A phenylalanine sits on one strand of our target, a Yippee domain-containing protein from Hibiscus syriacus, in a greasy patch bordered by loops. Facing it is a 66-residue helical minibinder. Every structure and binding effect described here is computed; nothing has been measured.

The target: MGERPPNTIRFPRNTPTGFLLCIHCRTHLAPLYDCLGSIEWPTPANGVIFRSAVNVRADRFGLFRHNIPMVYVRCNGCNRIIGEKIGVRDPPANRVYEGNYIFHLDHVLRWDGYDLRDPITSDLVLDNDGIP

The starting binder: SAKSMLKLLAFIASVAPEKVTPEKIEPYLKYFPPETRARLRALAKERSPEALREFGEIVRKAVKAQ

Each trial mutates the best binder so far, called the reference.

Binder Phe11, on helix 1, nestles among target Leu20, Val48, Phe50, Leu105 and Pro119, while binder Lys24 touches target Ile39 and pairs with Glu40. Is Phe11Leu/Lys24Glu an upgrade or a downgrade? A large predicted downgrade, with no reliable bound structure. Lost hydrophobic bulk or charge repulsion could each be responsible.

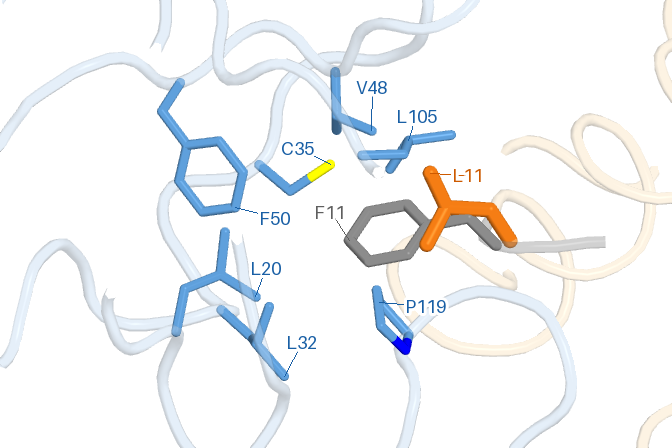
Phe11Leu, with the old side chain gray, the new one orange, and target residues including Val48 and Phe50 blue. Each close-up shows one of several predicted models, with close polar atoms joined by dashes; the text counts only contacts that most of the models share.

Binder Leu8, also on helix 1, rests against target Gly47. Which binds more tightly, Leu8Val or the reference? The variant, by prediction, so it becomes the reference. Valine meets target Asn46 and Val48, and binder Ser14 gains a hydrogen bond to target Ser122. A shorter, branched side chain may seat the helix better.

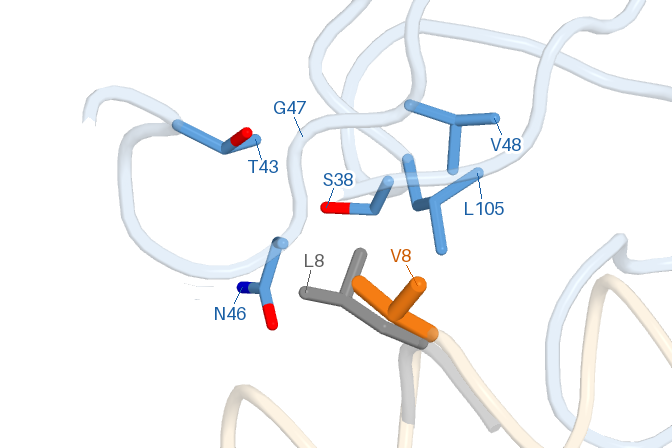
Leu8Val beside target Asn46, Gly47 and Val48.

Binder Phe11 occupies the greasy patch, and Tyr31, on helix 2, grazes target Glu40. Following Phe11Leu/Tyr31Leu, how does the binder compare? It is predicted to bind far worse and cannot be placed with confidence. Suspicion falls on the recurring Phe11Leu, though neither pairing isolates it.

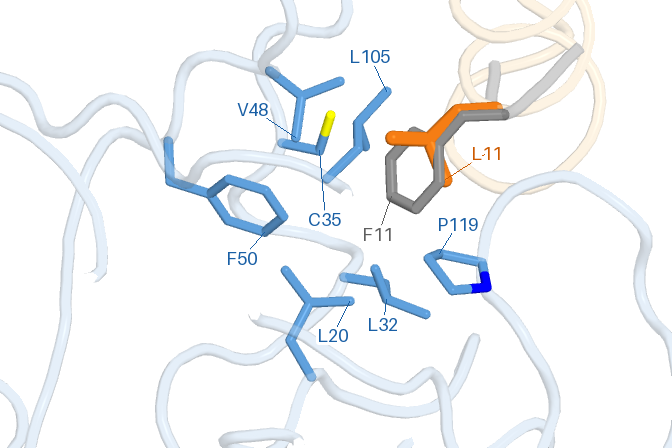
Phe11Leu among target Leu20, Val48 and Phe50.

Binder Val8 touches target Asn46 and Val48. Would Val8Ile be worth keeping? Not especially; predicted binding barely changes, and valine stays. Isoleucine contacts target Ser38, Asn46 and Gly47. Both side chains branch next to the backbone, unlike leucine, which may be the shape this spot prefers.

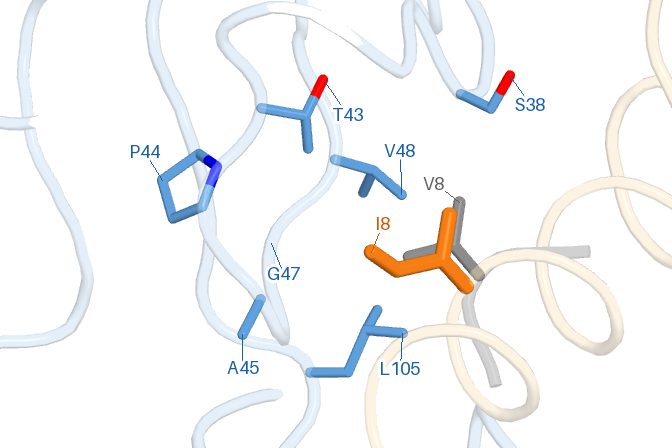
Val8Ile near target Ser38, Gly47 and Val48.

Binder Ser4, on helix 1, meets target Ala45, and binder Arg60, on helix 4, leans on target Thr121. Is Ser4Phe/Arg60Gly an upgrade or a downgrade? A steep predicted downgrade, leaving no trustworthy pose. Phenylalanine might crowd the target loop, while glycine removes a contacting side chain and may loosen its helix.

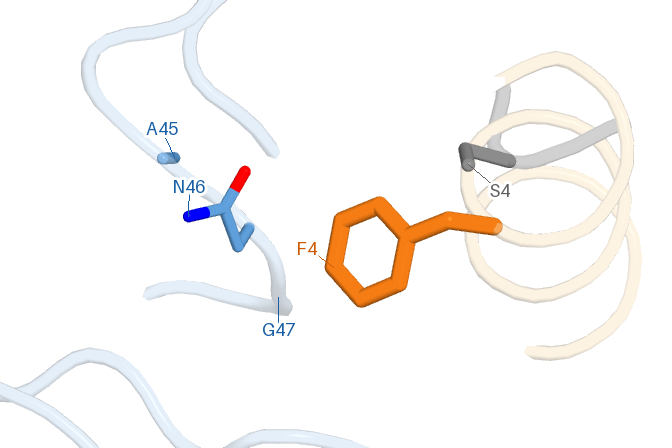
Ser4Phe beside target Ala45, Asn46 and Gly47.

Ser4Leu/Arg60Ile changes the same neighbors of target Ala45 and Thr121. Which binds more tightly, variant or reference? The reference is predicted to. Leucine touches target Asn46 and isoleucine keeps the Thr121 contact, but binder Ser14 loses its hydrogen bond. These polar edges may not reward greasier side chains, though either mutation could be at fault.

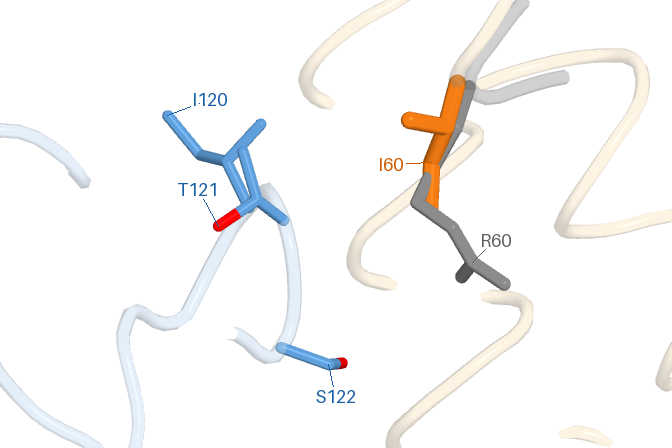
Arg60Ile beside target Ile120, Thr121 and Ser122.

Lys19, in the loop after the binder's first helix, lies against target Leu36. How does binding compare following Lys19Arg? It is predicted to be comparable, so the reference stands. Arginine keeps that contact and hydrogen-bonds to the backbone of target Cys35, apparently for little net gain.

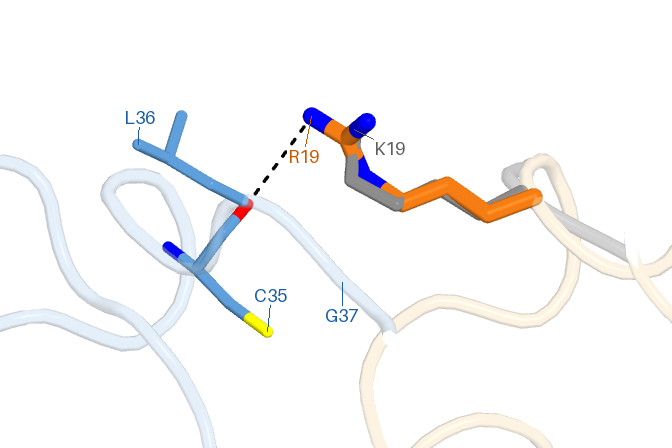
Lys19Arg near target Cys35, Leu36 and Gly37.

While binder Lys19 touches target Leu36, Lys30 on binder helix 2 forms a salt bridge with target Glu40. Would Lys19Glu/Lys30Leu be worth adopting? No, predicted binding declines. Glutamate only brushes Leu36, and leucine makes no lasting contact. Binder Val15 and Tyr28 gain contacts, while Val8 and Ser14 lose some. The missing salt bridge is one plausible cause.

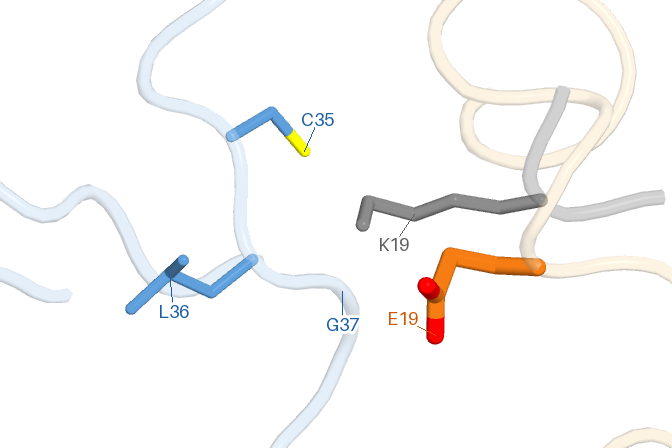
Lys19Glu near target Cys35, Leu36 and Gly37.

Lys19Ser shortens that same neighbor of target Leu36. Upgrade or downgrade? A predicted upgrade, and the new reference. Serine settles against target Gly37 and hydrogen-bonds to its backbone. Binder Tyr28 bonds to the backbone of target Ile39, and binder Lys7 and Val15 reach target Asn46 and Cys35, respectively, although the Ser14 bond goes. A small polar residue may let the loops fit more closely.

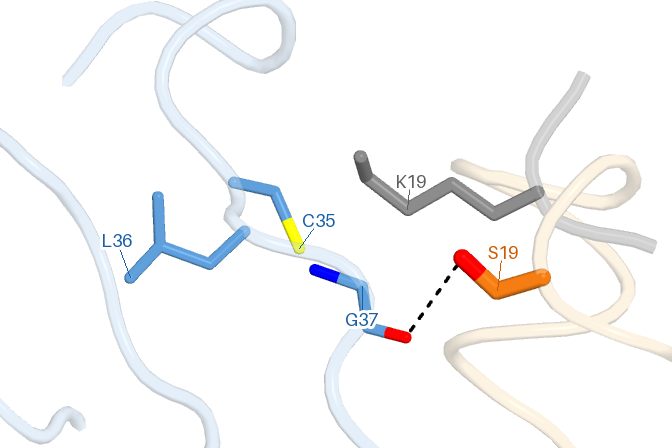
Lys19Ser near target Cys35, Leu36 and Gly37.

Binder Phe11 still contacts target Leu20, Val48, Phe50, Leu105 and Pro119. Which binds more tightly, Phe11Leu alone or the reference? The reference, by a wide predicted margin; the variant has no dependable pose. This mutation is thus damaging by itself, probably because leucine cannot fill the space the flat ring occupies.

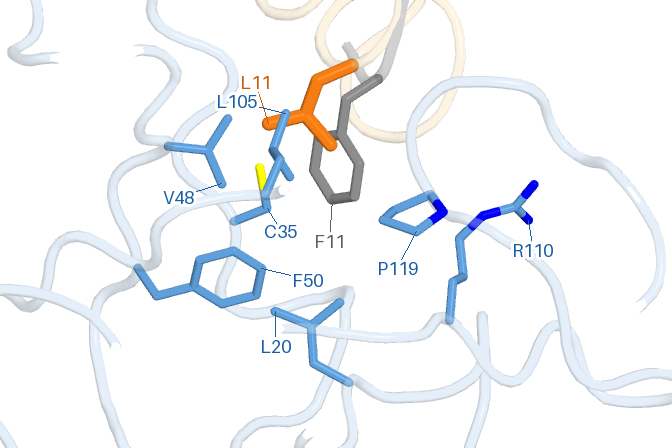
Phe11Leu, laid onto the earlier design's pose, among target Leu20, Val48, Phe50 and Pro119.

Binder Lys7, on helix 1, touches target Asn46 and Ile120 and forms a salt bridge with Asp106. Following Lys7Tyr, how does the binder fare? Modelled binding is comparable, and lysine stays. Tyrosine retains both packing contacts without the salt bridge, suggesting that the charge pair is replaceable.

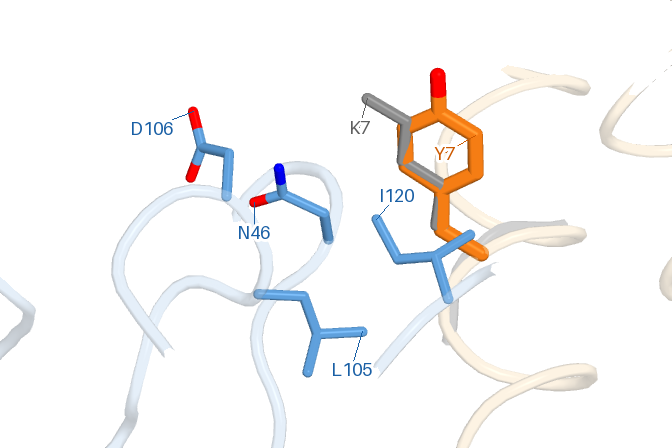
Lys7Tyr near target Asn46, Asp106 and Ile120.

Binder Ser4 now sits against target Asn46. Would Ser4Trp be worth keeping? No, computed binding declines. Tryptophan touches target Ala45 and Asn46, but binder Val8 loses target Val48. Bulk here may nudge the helix out of place, consistent with the earlier paired mutations at this position.

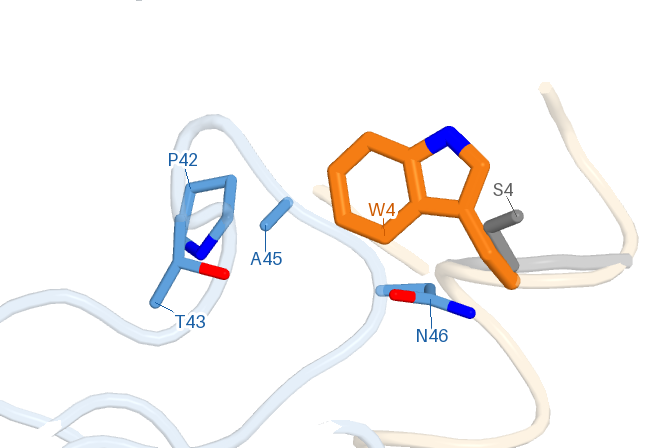
Ser4Trp beside target Thr43, Ala45 and Asn46.

In the reference, binder Val8 contacts target Asn46 and Val48. Is Val8Tyr an upgrade or a downgrade? A predicted downgrade. Tyrosine reaches target Ser38, Ile39 and Val48, even bonding to the Ser38 backbone, but binder Phe11 loses target Phe50 and binder Val15 loses target Cys35. The big ring seems to gain contacts at its neighbors' expense.

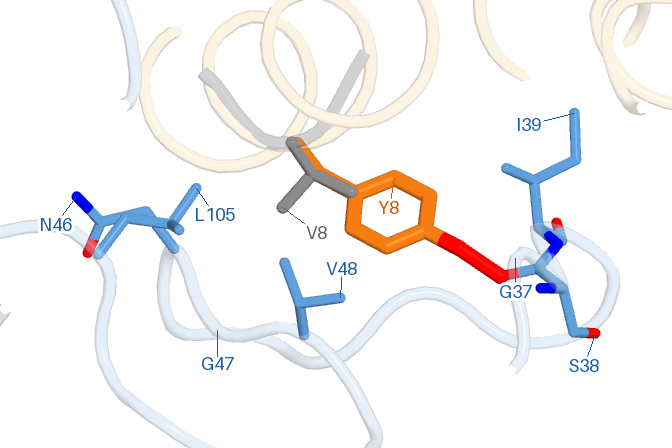
Val8Tyr among target Ser38, Ile39 and Val48.

Binder Val15, on helix 1, presses on target Leu32 and Cys35; binder Val63, on helix 4, skims target Ile120. Which binds more tightly, Val15Ile/Val63Met or the reference? The reference is predicted to, by far, and the variant's placement is uncertain. Position 15 may lack room for isoleucine, but methionine's effect cannot be separated out.

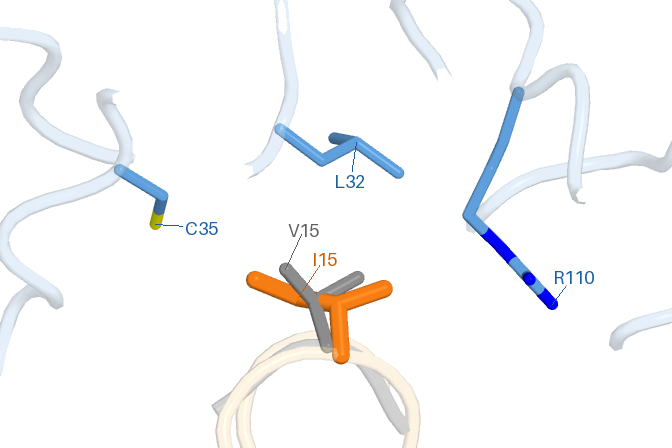
Val15Ile near target Leu32, Cys35 and Arg110.

Binder loop residue Val20 has no persistent target contact, and Val63 just reaches target Ile120. How does the binder compare following Val20Ile/Val63Ile? It is predicted to bind better, and both mutations carry forward. Their contacts are unchanged and do not explain the gain; better packing within the binder is one guess.

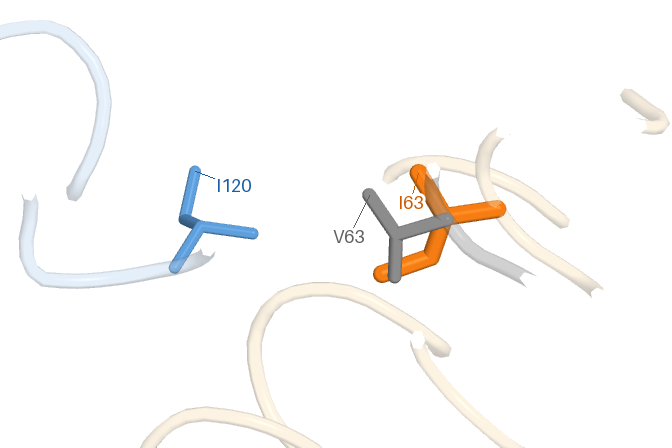
Val63Ile beside target Ile120.

Binder Lys61, on helix 4, does not consistently touch the target. Would Lys61Glu be worth adopting? Not especially; expected binding hardly moves, so lysine remains. Binder Val8 picks up target Thr43, but glutamate also stays off the interface, probably explaining why the charge reversal matters little.

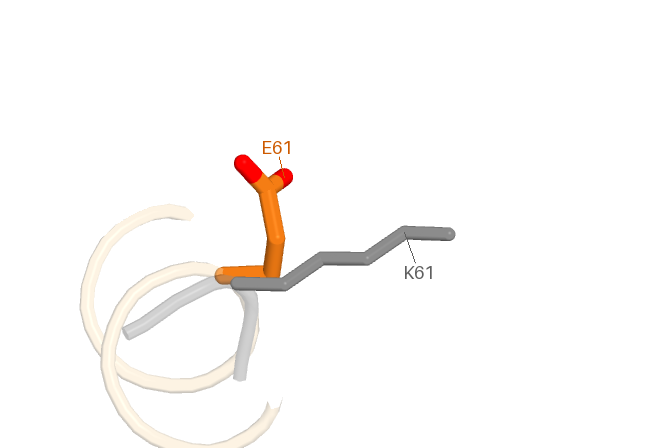
Lys61Glu, with no target residue close enough to draw.

Binder Ile12, on helix 1, lies against target Gly37 and Ile39, while Glu50 on binder helix 4 has no regular target partner. Is Ile12Asn/Glu50Ala an upgrade or a downgrade? Neither; it is a predicted sideways move and is not kept. Asparagine preserves both contacts, alanine stays clear, and binder Ser19 loses its hydrogen bond. Position 12 appears to tolerate polarity, at least in this pairing.

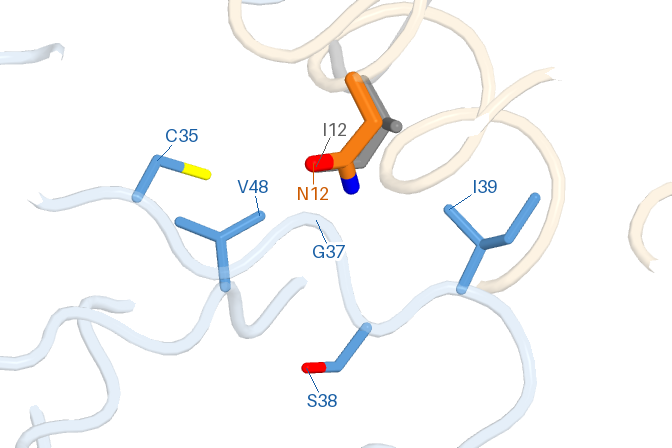
Ile12Asn near target Gly37, Ser38 and Ile39.

The best design overall carries Leu8Val/Lys19Ser/Val20Ile/Val63Ile. It is predicted to bind far better than the start, with a confidently modelled interface.

Its sequence: SAKSMLKVLAFIASVAPESITPEKIEPYLKYFPPETRARLRALAKERSPEALREFGEIVRKAIKAQ

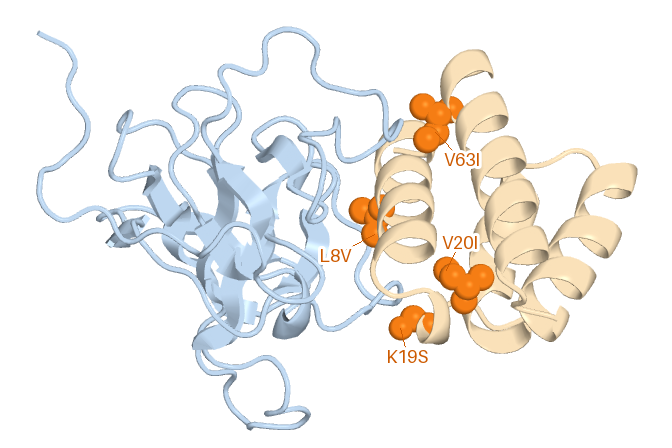
The final complex, with the target pale blue, the binder pale orange, and side chains that differ from the start as orange spheres.

What does this target want? The predictions favor a helix anchored by phenylalanine at binder position 11, set against target Leu20, Val48, Phe50, Leu105 and Pro119. They favor valine or isoleucine at binder position 8, and a small serine at 19 that reaches the backbone of target Gly37. Isoleucines at binder positions 20 and 63 help as a pair.

The best model also keeps binder Val15 against target Leu32 and Cys35, binder Lys24 and Tyr28 on target Ile39, and binder Arg60 on target Thr121, though none is tested alone. Binder positions 7, 12 and 61 look more forgiving.

The predictions argue against leucine at 11 and bulky rings at 4 or 8. With less certainty, they also discourage enlarging Val15 or removing the binder's lysines near target Glu40. Added contacts seem a poor trade when they disturb the fit of the anchoring helix.